An antibody Fv against the ribonuclease P protein

The surface this antibody covers spans a helix, the face of a neighbouring sheet, and a loop rich in lysine and arginine that runs into another helix. It belongs to the protein component of ribonuclease P from Gammaproteobacteria.

Target: MTSYTFTRELRLLTPAQFKSVFSNPIKASSAEITLLAIPNSEQHPRLGLTVAKRYVKRANQRNRIKRVIRDSFRLNQHNIPHLDIVVLVRNGVMEMENAELNKLIEKLWRKLSRRYNG

Starting design: VH: QVQLVQSGAEVKKPGASVKVSCKGSGYNIAIGYIHWVRQAPGQRLEWIGEILVIISPKKYNQKFKGRVTLTVDISASTAYMELSSLRSEDTAVYYCARSDLYNIELSALDIWGQGTLVTVSS VL: DVVMTQSPLSLPVTPGEPASISCRSSQSLLDDDGDNQLNWYLQKPGQSPQLLIYGASNRASGVPDRFSGSGSGTDFTLKISRVEAEDVGVYYCMQVFHDPDTFGQGTKVEIK

In silico complex, binder last:
């Protein structure tokens, strides 16, 4: 049975894990969201998600953005390559409704996969 | 040891431009922000702007709009601040400083360069 | 711009005595999470600023425990429990919540 839960194993949790991604990442981006990734040795992708207070000052908006991105990652976890992925957001993300944001992040998972494979 | 090392002092005439460099060593400059802050003689510190290094979005103090440009060369581990249309009131020590991207102290400037004196005189 | 007002601007101290510096913000620095976006720096003579306190009350790495920060919203305080000779310099508060980031005028601490 294929699980789609967002377990602790699917998370980047430590500063060291985040910093390793920045050393020489594969990049997929839009005006609002950038994905940075490096290959990992796990049997699944991992997600590190940062929504800086400097760009999204309201806590409810930070939580909304995190929830949409985590849900998309969780549902796509078996189609995303085995990468450690950091998600960086920028100002324009607050103006996006949930459906629009989901559409964008879905596109970015595919863009990242193409750049990893090719 | 983590350091930010800045270019040397500059003397400029009004109307000229200056470009100050800020080289990071002992850490990956792509992690986090580089901020620029200046201090005119006998004056308080003044924030100029910031750049999130790896994706290069920039944020500027509106006071400097149109005159300041922040850039980064990740391969050279160097950030730059260019200030154009210099005036005598731009005479100051210019600092670069970093903040960590990934903790509660996102705007906490924990490492500072040594400063670069820019003197604007006719 | 948010105005940061420090008091006093000059603070002569005797070594071993306590010191206290006030910082008032023209707007609240308390965010939705209950965090205060206020940092403190020390600029020793001839040196670059160095971080002392972040988020109003958290000591930066390597900062002695004689330094403490407190306050919330618009009123903040930096305390030095026992001033030492190496503590001389200009202390600045900096708000990082409202655009643009702004500093206080500075408080010059010196040995009398």
């Amino acid at each position: 049975m294929t699980s789609y839960t967002f377990t602790r194993e699917l998370r980047l949790l430590t500063p060291a894990q985040f910093k390793s991604v920045f050393s020489n990442p594969i990049k997929a981006s839009s005006a609002e969201i950038t994905l940075l990734a490096i290959p990992n040795s796990e049997q699944h992708p991992r997600l590190g998600l940062t929504v800086a207070k400097r760009y999204v000052k309201r806590a409810n908006q930070r939580n909304r953005i995190k929830r949409v991105i985590r849900d998309s990652f969780r549902l796509n976890q078996h189609n995303i390559p085995h990468l450690d992925i950091v998600v960086l957001v920028r100002n324009g993300v607050m103006e996006m409704e949930n459906a629009e944001l989901n559409k964008l992040i879905e596109k970015l998972w595919r863009k990242l996969s193409r750049r990893y494979n090719g | 040891q983590v350091q930010l090392v800045q270019s040397g002092a500059e003397v400029k005439k009004p109307g000229a431009s200056v470009k100050v460099s800020c080289k990071g060593s002992g850490y990956n400059i792509a992690i986090g922000y580089i901020h620029w802050v200046r201090q005119a003689p006998g004056q308080r510190l003044e924030w100029i702007g910031e750049i999130l290094v790896i994706i290069s979005p920039k944020k500027y103090n509106q006071k400097f709009k149109g005159r300041v440009t922040l850039t980064v060369d990740i391969s050279a581990s160097t950030a730059y601040m260019e200030l154009s249309s210099l005036r005598s009131e731009d005479t100051a020590v210019y600092y670069c400083a970093r903040s960590d991207l990934y903790n509660i102290e996102l705007s906490a400037l924990d490492i500072w360069g040594q400063g670069t004196l820019v003197t604007v005189s006719s | 711009d948010v105005v940061m007002t420090q008091s006093p601007l000059s603070l002569p101290v005797t070594p071993g005595e306590p010191a206290s510096i006030s910082c008032r913000s023209s707007q609240s620095l308390l965010d939705d999470d209950g965090d205060n976006q206020l940092n403190w720096y020390l600029q020793k003579p001839g040196q670059s600023p160095q971080l002392l306190i972040y988020g109003a009350s958290n000591r930066a790495s390597g900062v002695p425990d004689r330094f403490s920060g407190s306050g919330s919203g618009t009123d903040f305080t930096l305390k030095i429990s026992r001033v030492e000779a190496e503590d001389v310099g200009v202390y600045y508060c900096m708000q990082v919540f409202h655009d643009p980031d702004t500093f206080g005028q500075g408080t010059k601490v010196e040995i009398k």

All the complexes are computer models, and every binding outcome is a prediction drawn from them, not a measurement. Residues are numbered sequentially along each chain. Each trial is compared with the working design, the best variant so far.

Q: What's the verdict on leucine in place of heavy-chain Ile31, with proline in place of light-chain Phe97?

A: Unfavourable, with weaker predicted binding. Ile31 rests against target Lys19 and Phe22, while the Phe97 backbone hydrogen-bonds to target Lys57. Proline could disturb that backbone, but the variant has no reliable pose, and neither substitution can be blamed alone.

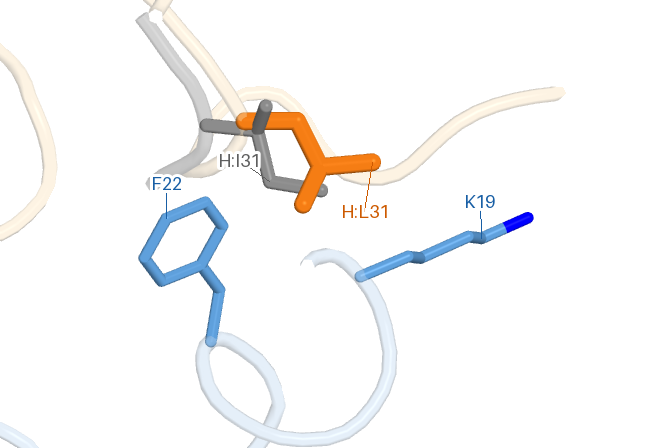
Leucine in place of heavy-chain Ile31 near target Lys19 and Phe22, with the old side chain gray, the new orange and target residues blue. Throughout, dashed lines are the polar contacts of just the one model drawn; the text follows the consensus of the predictions, so the two can differ.

Q: Does serine in place of heavy-chain Asn28, with glutamine in place of light-chain Asp101, weaken or strengthen the grip?

A: Weakens it, the prediction says. Asn28 only grazes target Phe22 and Ser23, whereas Asp101 forms a salt bridge with target Arg54. Losing that charge is a plausible cause, though the substitutions come together and their new contacts are uncertain.

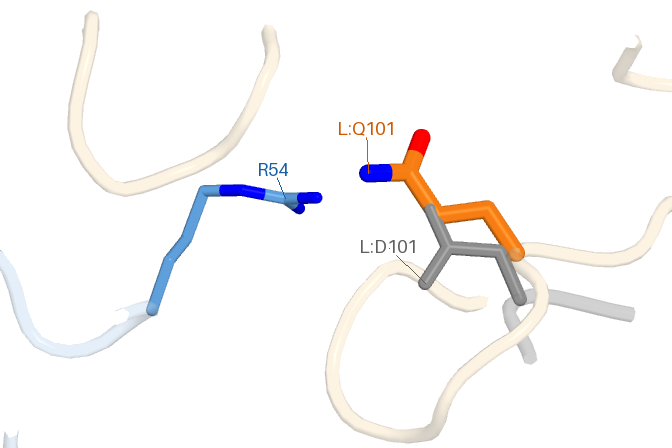
Glutamine in place of light-chain Asp101, with target Arg54.

Q: Would glutamine in place of heavy-chain Glu50, with phenylalanine in place of heavy-chain Tyr102, tighten or loosen the grip?

A: Loosen it, by prediction. Glu50 pairs with target Arg54, and Tyr102 lies against target Phe18. A charge and a hydroxyl disappear together, and without a dependable pose we cannot say which matters.

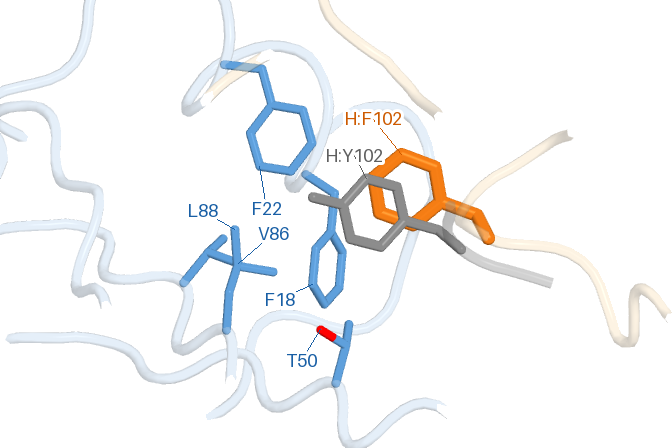
Phenylalanine in place of heavy-chain Tyr102, with target Phe18, Phe22 and Leu88.

Q: Suppose we put tryptophan in place of light-chain Asp33. What happens to binding?

A: It is predicted to weaken. Asp33 forms salt bridges with target Lys53 and Arg62. Where the tryptophan would settle is unclear, but a bulky neutral ring presumably cannot replace that attraction.

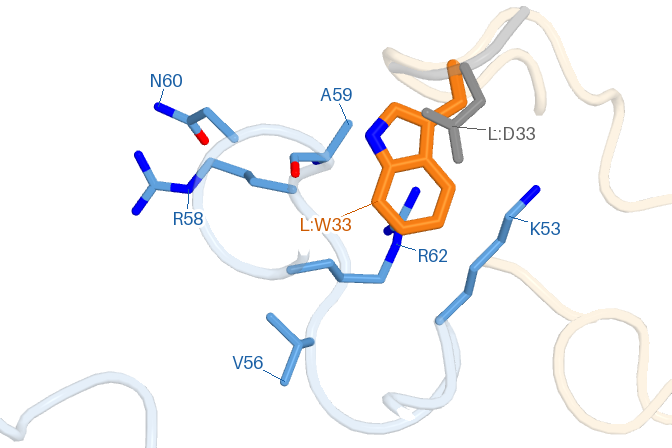
Tryptophan in place of light-chain Asp33, laid onto the earlier pose near target Lys53, Ala59 and Arg62.

Q: What's the verdict on histidine in place of heavy-chain Tyr102?

A: Neutral, with predicted binding about the same. The contact with target Phe18 may not require tyrosine, although the histidine variant cannot be placed with confidence. The starting sequence remains the working design.

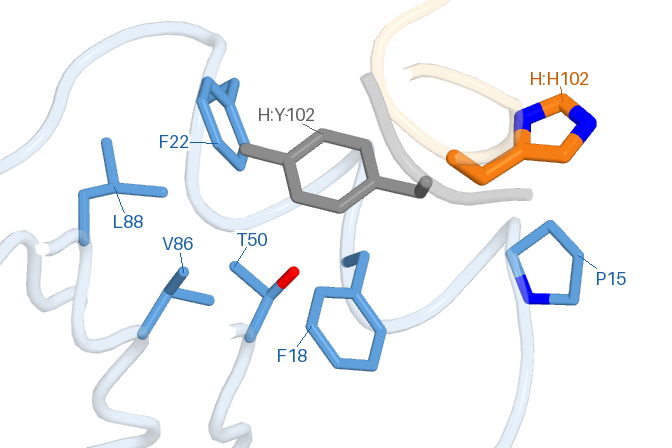
Histidine in place of heavy-chain Tyr102, with target Pro15, Phe18 and Phe22.

Q: Does aspartate in place of heavy-chain Ile31, with asparagine in place of heavy-chain Glu105, weaken or strengthen the grip?

A: Strengthens it in the model, and both enter the working design. Asp31 gives up target Phe22 but stays against Lys19, whose positive charge may suit it. Glu105 has no consistent partner, whereas Asn105 touches target Lys53 and hydrogen-bonds to its backbone. Heavy-chain Ile104 also meets target Ala52. The credit belongs to the pair.

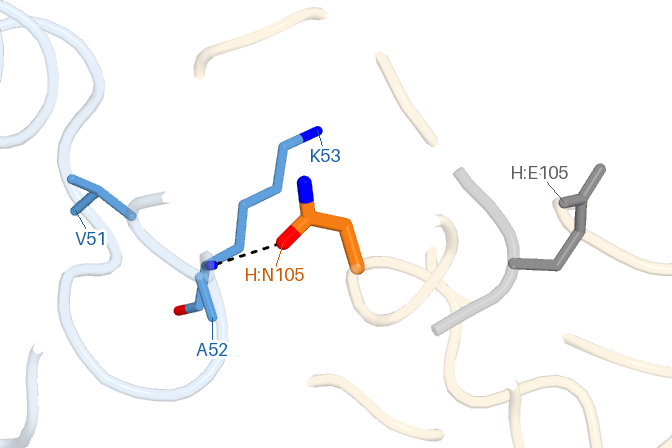
Asparagine in place of heavy-chain Glu105 near target Val51, Ala52 and Lys53, with the old binder laid onto the new pose.

Q: Would threonine in place of heavy-chain Lys59 tighten or loosen the grip?

A: Loosen it, as computed. Lys59 sits near the like charge of target Arg54, so removing it might seem helpful. The variant yields no trustworthy pose, and the contacts leave the result unexplained.

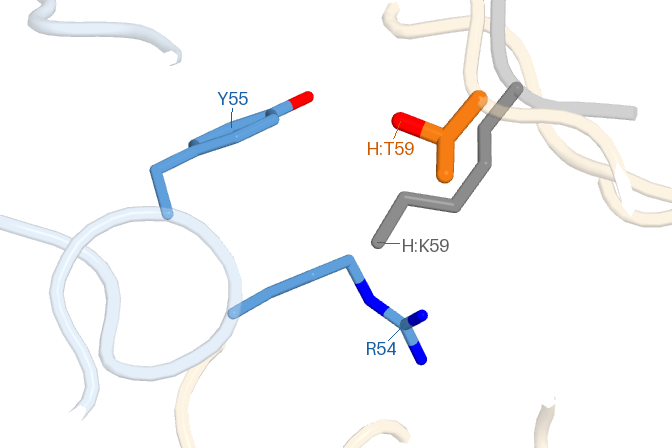
Threonine in place of heavy-chain Lys59, with target Arg54 and Tyr55.

Q: Suppose aspartate goes in place of heavy-chain Pro57. How does binding respond?

A: It is expected to improve, and the substitution is kept. Proline simply leans on target Arg90. Aspartate preserves that contact and adds a salt bridge, the likely source of the gain.

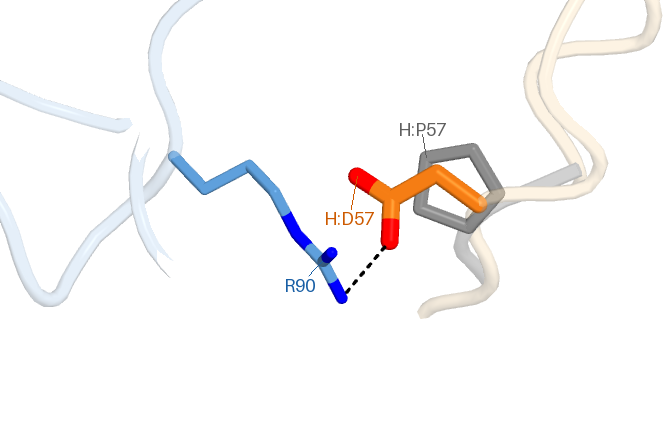
Aspartate in place of heavy-chain Pro57, with target Arg90.

Q: What's the verdict on leucine in place of heavy-chain Tyr102, with histidine in place of heavy-chain Ser107?

A: Favourable: predicted binding improves, and both carry forward. Leucine covers target Pro15, Phe18 and Lys19, as tyrosine does by this stage. Histidine retains serine's hydrogen bond to target Arg54 and also lies against that residue. Heavy-chain Asp100 gains a salt bridge with target Lys19, and the hydrogen bond to target Tyr55 passes from heavy-chain Glu50 to Asp57. Either substitution could be responsible.

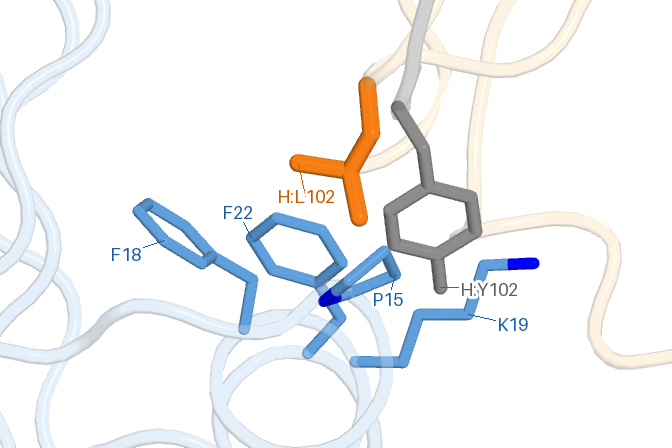
Leucine in place of heavy-chain Tyr102, with target Pro15, Phe18, Lys19 and Phe22.

Q: Does alanine in place of heavy-chain Ser99 weaken or strengthen the grip?

A: Neither: the modelled grip is essentially unchanged, so serine stays. Neither side chain keeps in touch with the target. Heavy-chain His107 loses its hydrogen bond to target Arg54, apparently at little cost.

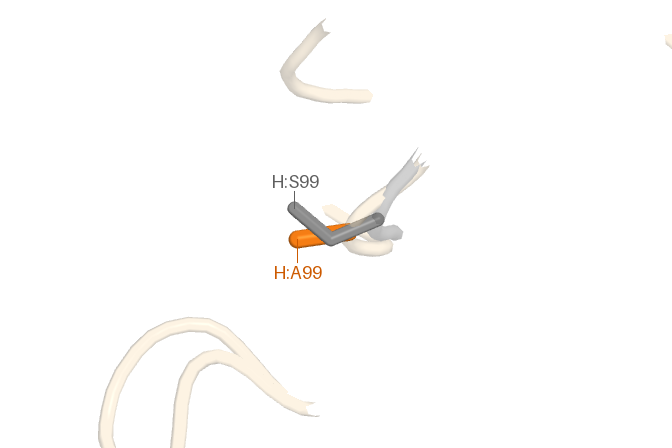
Alanine in place of heavy-chain Ser99, with no target residue close enough to draw.

Q: Would tyrosine in place of heavy-chain Ala108 tighten or loosen the grip?

A: Tighten it, by a large predicted margin, and tyrosine joins the working design. Neither residue makes lasting contact with the target, so the changes lie elsewhere. Heavy-chain Leu101 reaches target Leu88, heavy-chain Ile104 forms a backbone-to-backbone hydrogen bond with target Lys53, and light-chain Phe97 settles against target Lys57. The larger side chain may brace its loop, CDR-H3, in a better-fitting shape.

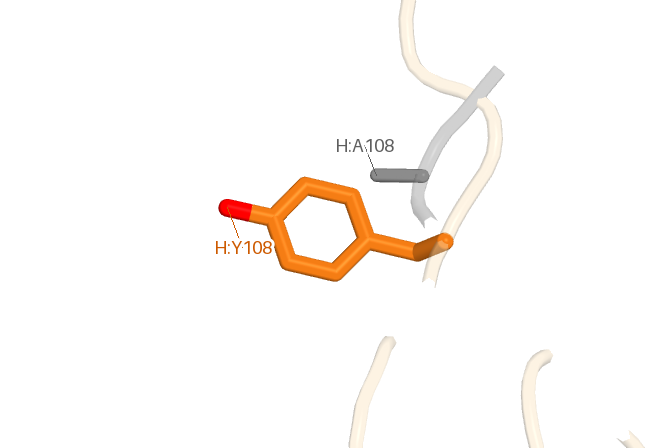
Tyrosine in place of heavy-chain Ala108, with no target residue close enough to draw.

Q: Suppose we have aspartate in place of heavy-chain Leu101 and leucine in place of light-chain Phe97. What happens?

A: Predicted binding falls sharply. Leu101 nestles against target Phe22 and Leu88, which aspartate scarcely reaches. Leu97 keeps the backbone hydrogen bond to target Lys57 but loses the packing. A charge probably suits the greasy patch poorly, though both substitutions may contribute.

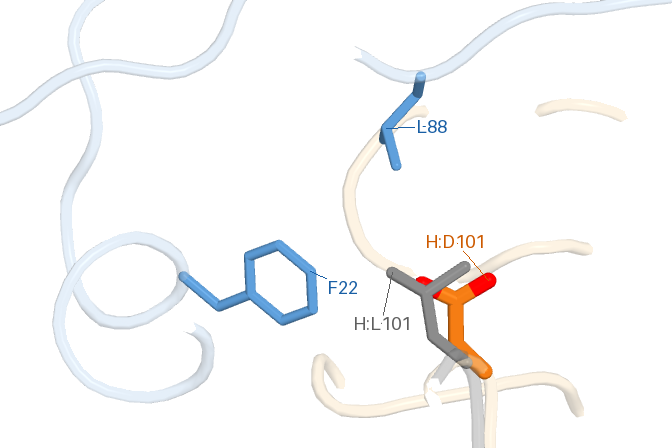
Aspartate in place of heavy-chain Leu101, with target Phe22 and Leu88.

Q: What's the verdict on tyrosine in place of heavy-chain Asn28, with arginine in place of heavy-chain Leu101?

A: Unfavourable, with far weaker predicted binding. Tyr28 turns a glancing contact with target Phe22 and Ser23 into packing and hydrogen bonds to their backbone, and Arg101 still reaches target Phe22 and Leu88. However, heavy-chain Asp100 loses target Lys19, and heavy-chain Leu102 loses target Lys19 and Phe22. A charge on this patch may again be the trouble, though arginine is not tested alone.

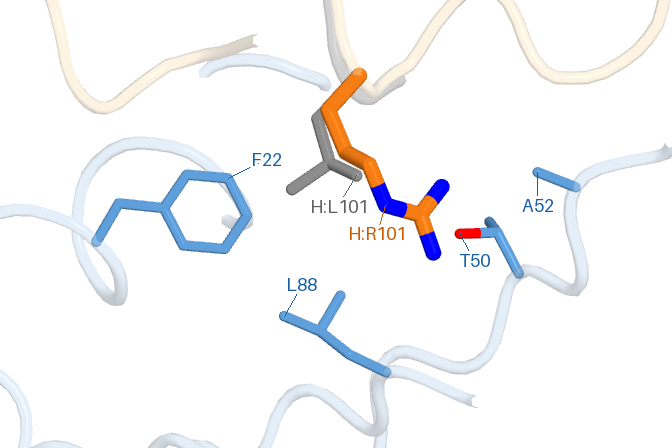
Arginine in place of heavy-chain Leu101, with target Phe22, Thr50, Ala52 and Leu88.

Q: Does glutamine in place of heavy-chain Lys59, with glutamate in place of heavy-chain Asn105, weaken or strengthen the grip?

A: Neither, by prediction, and the working design stands. Gln59 removes the like charge near target Arg54 and just brushes target Asn91. Glu105 adds a salt bridge to the existing contact with target Lys53. Target Tyr55 trades its hydrogen bond with heavy-chain Asp57 for bonds with heavy-chain Tyr33 and Glu50. The contacts do not explain why better-matched charges bring no gain.

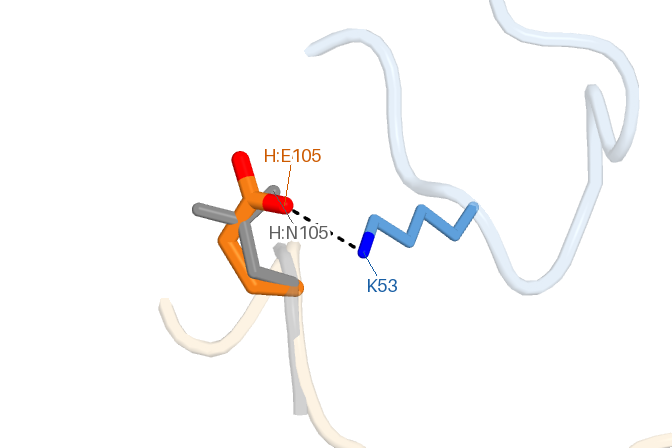
Glutamate in place of heavy-chain Asn105, with target Lys53.

Q: Would tryptophan in place of heavy-chain Ile55 tighten or loosen the grip?

A: Loosen it, in the model. Isoleucine sits on target Thr34 and Leu88. Tryptophan keeps both, hydrogen-bonds to Thr34 and spreads onto target Ile33, Val89 and Arg90, while target Tyr55 switches partners as in the previous trial. Touching more need not mean fitting better, and the ring may be too bulky here.

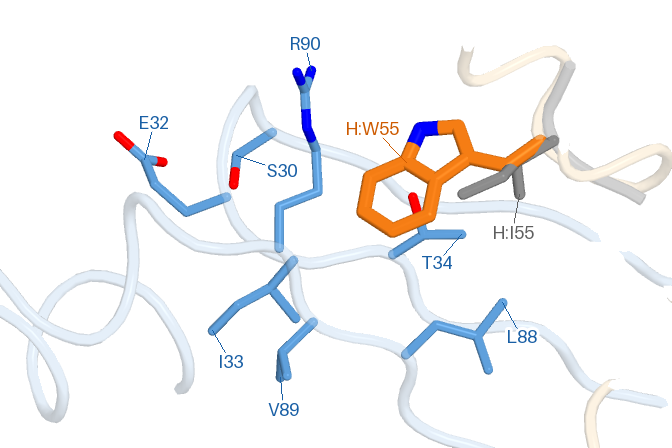
Tryptophan in place of heavy-chain Ile55, with target Ile33, Thr34, Leu88, Val89 and Arg90.

Q: Suppose isoleucine goes in place of heavy-chain Asp100. What happens to binding?

A: Little change is predicted, and aspartate stays. The salt bridge to target Lys19 vanishes, as does the contact of heavy-chain Leu102 with that lysine, suggesting that neither is essential.

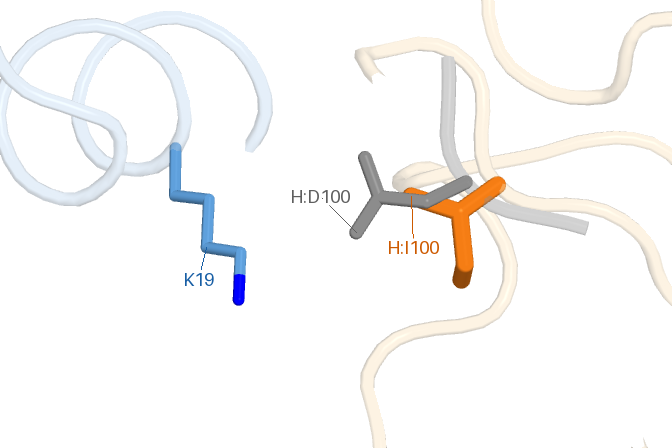
Isoleucine in place of heavy-chain Asp100, with target Lys19.

Q: What's the verdict on alanine in place of heavy-chain Ile54, with aspartate in place of heavy-chain Ile55?

A: Unfavourable, with weaker computed binding. Ile54 covers target Phe22, Pro25 and Leu36, and its backbone hydrogen-bonds to target Lys27; alanine merely skims Lys27 and Leu36. Asp55 hydrogen-bonds to target Thr34 and pairs with Arg90 but leaves Leu88. Target Tyr55 switches partners again, and heavy-chain Leu102 loses target Phe22. The new polar contacts seemingly cannot repay the lost hydrophobic packing.

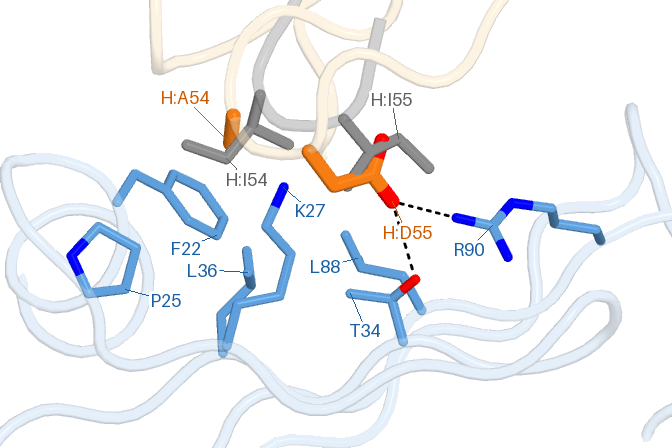
Alanine in place of heavy-chain Ile54 and aspartate in place of Ile55, with target Phe22, Pro25, Thr34, Leu36, Leu88 and Arg90.

The best design overall emerges from the Ala108 trial and is predicted to bind far better than the start. It carries heavy-chain Asp31, Asp57, Leu102, Asn105, His107 and Tyr108, with the light chain unchanged.

Final design: VH: QVQLVQSGAEVKKPGASVKVSCKGSGYNIADGYIHWVRQAPGQRLEWIGEILVIISDKKYNQKFKGRVTLTVDISASTAYMELSSLRSEDTAVYYCARSDLLNINLHYLDIWGQGTLVTVSS VL: DVVMTQSPLSLPVTPGEPASISCRSSQSLLDDDGDNQLNWYLQKPGQSPQLLIYGASNRASGVPDRFSGSGSGTDFTLKISRVEAEDVGVYYCMQVFHDPDTFGQGTKVEIK

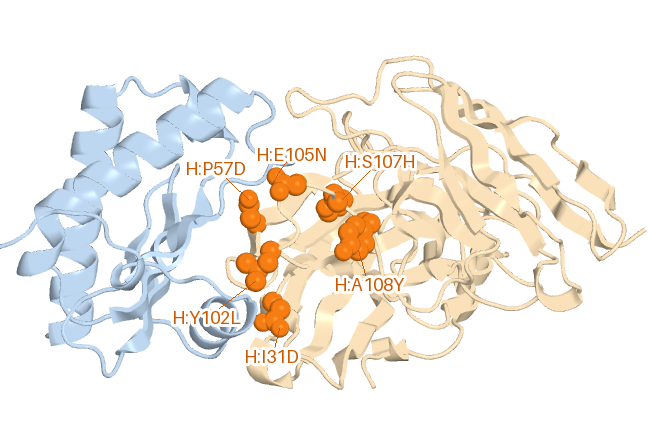
The final complex, with the target pale blue, the binder pale orange and side chains that differ from the start as orange spheres.

The predictions favour a binder that answers the target's basic residues with acids: light-chain Asp31, Asp33 and Asp35 around target Lys53 and Arg62, and heavy-chain Glu50 and light-chain Asp101 at target Arg54, joined there by heavy-chain His107. Aspartate is also favoured at heavy-chain 57, although in the final model its partner is target Tyr55 rather than Arg90.

For the hydrophobic patch around target Phe18, Phe22, Leu36 and Leu88, they favour medium-sized aliphatic side chains at heavy-chain 54, 55, 101 and 102, with tyrosine at 108 apparently helping indirectly. They argue against removing the acids that face target Arg54 and Arg62, putting tryptophan at heavy-chain 55 or threonine at 59, and, on the evidence of paired substitutions, shrinking heavy-chain 54 or placing a charge at heavy-chain 55 or 101.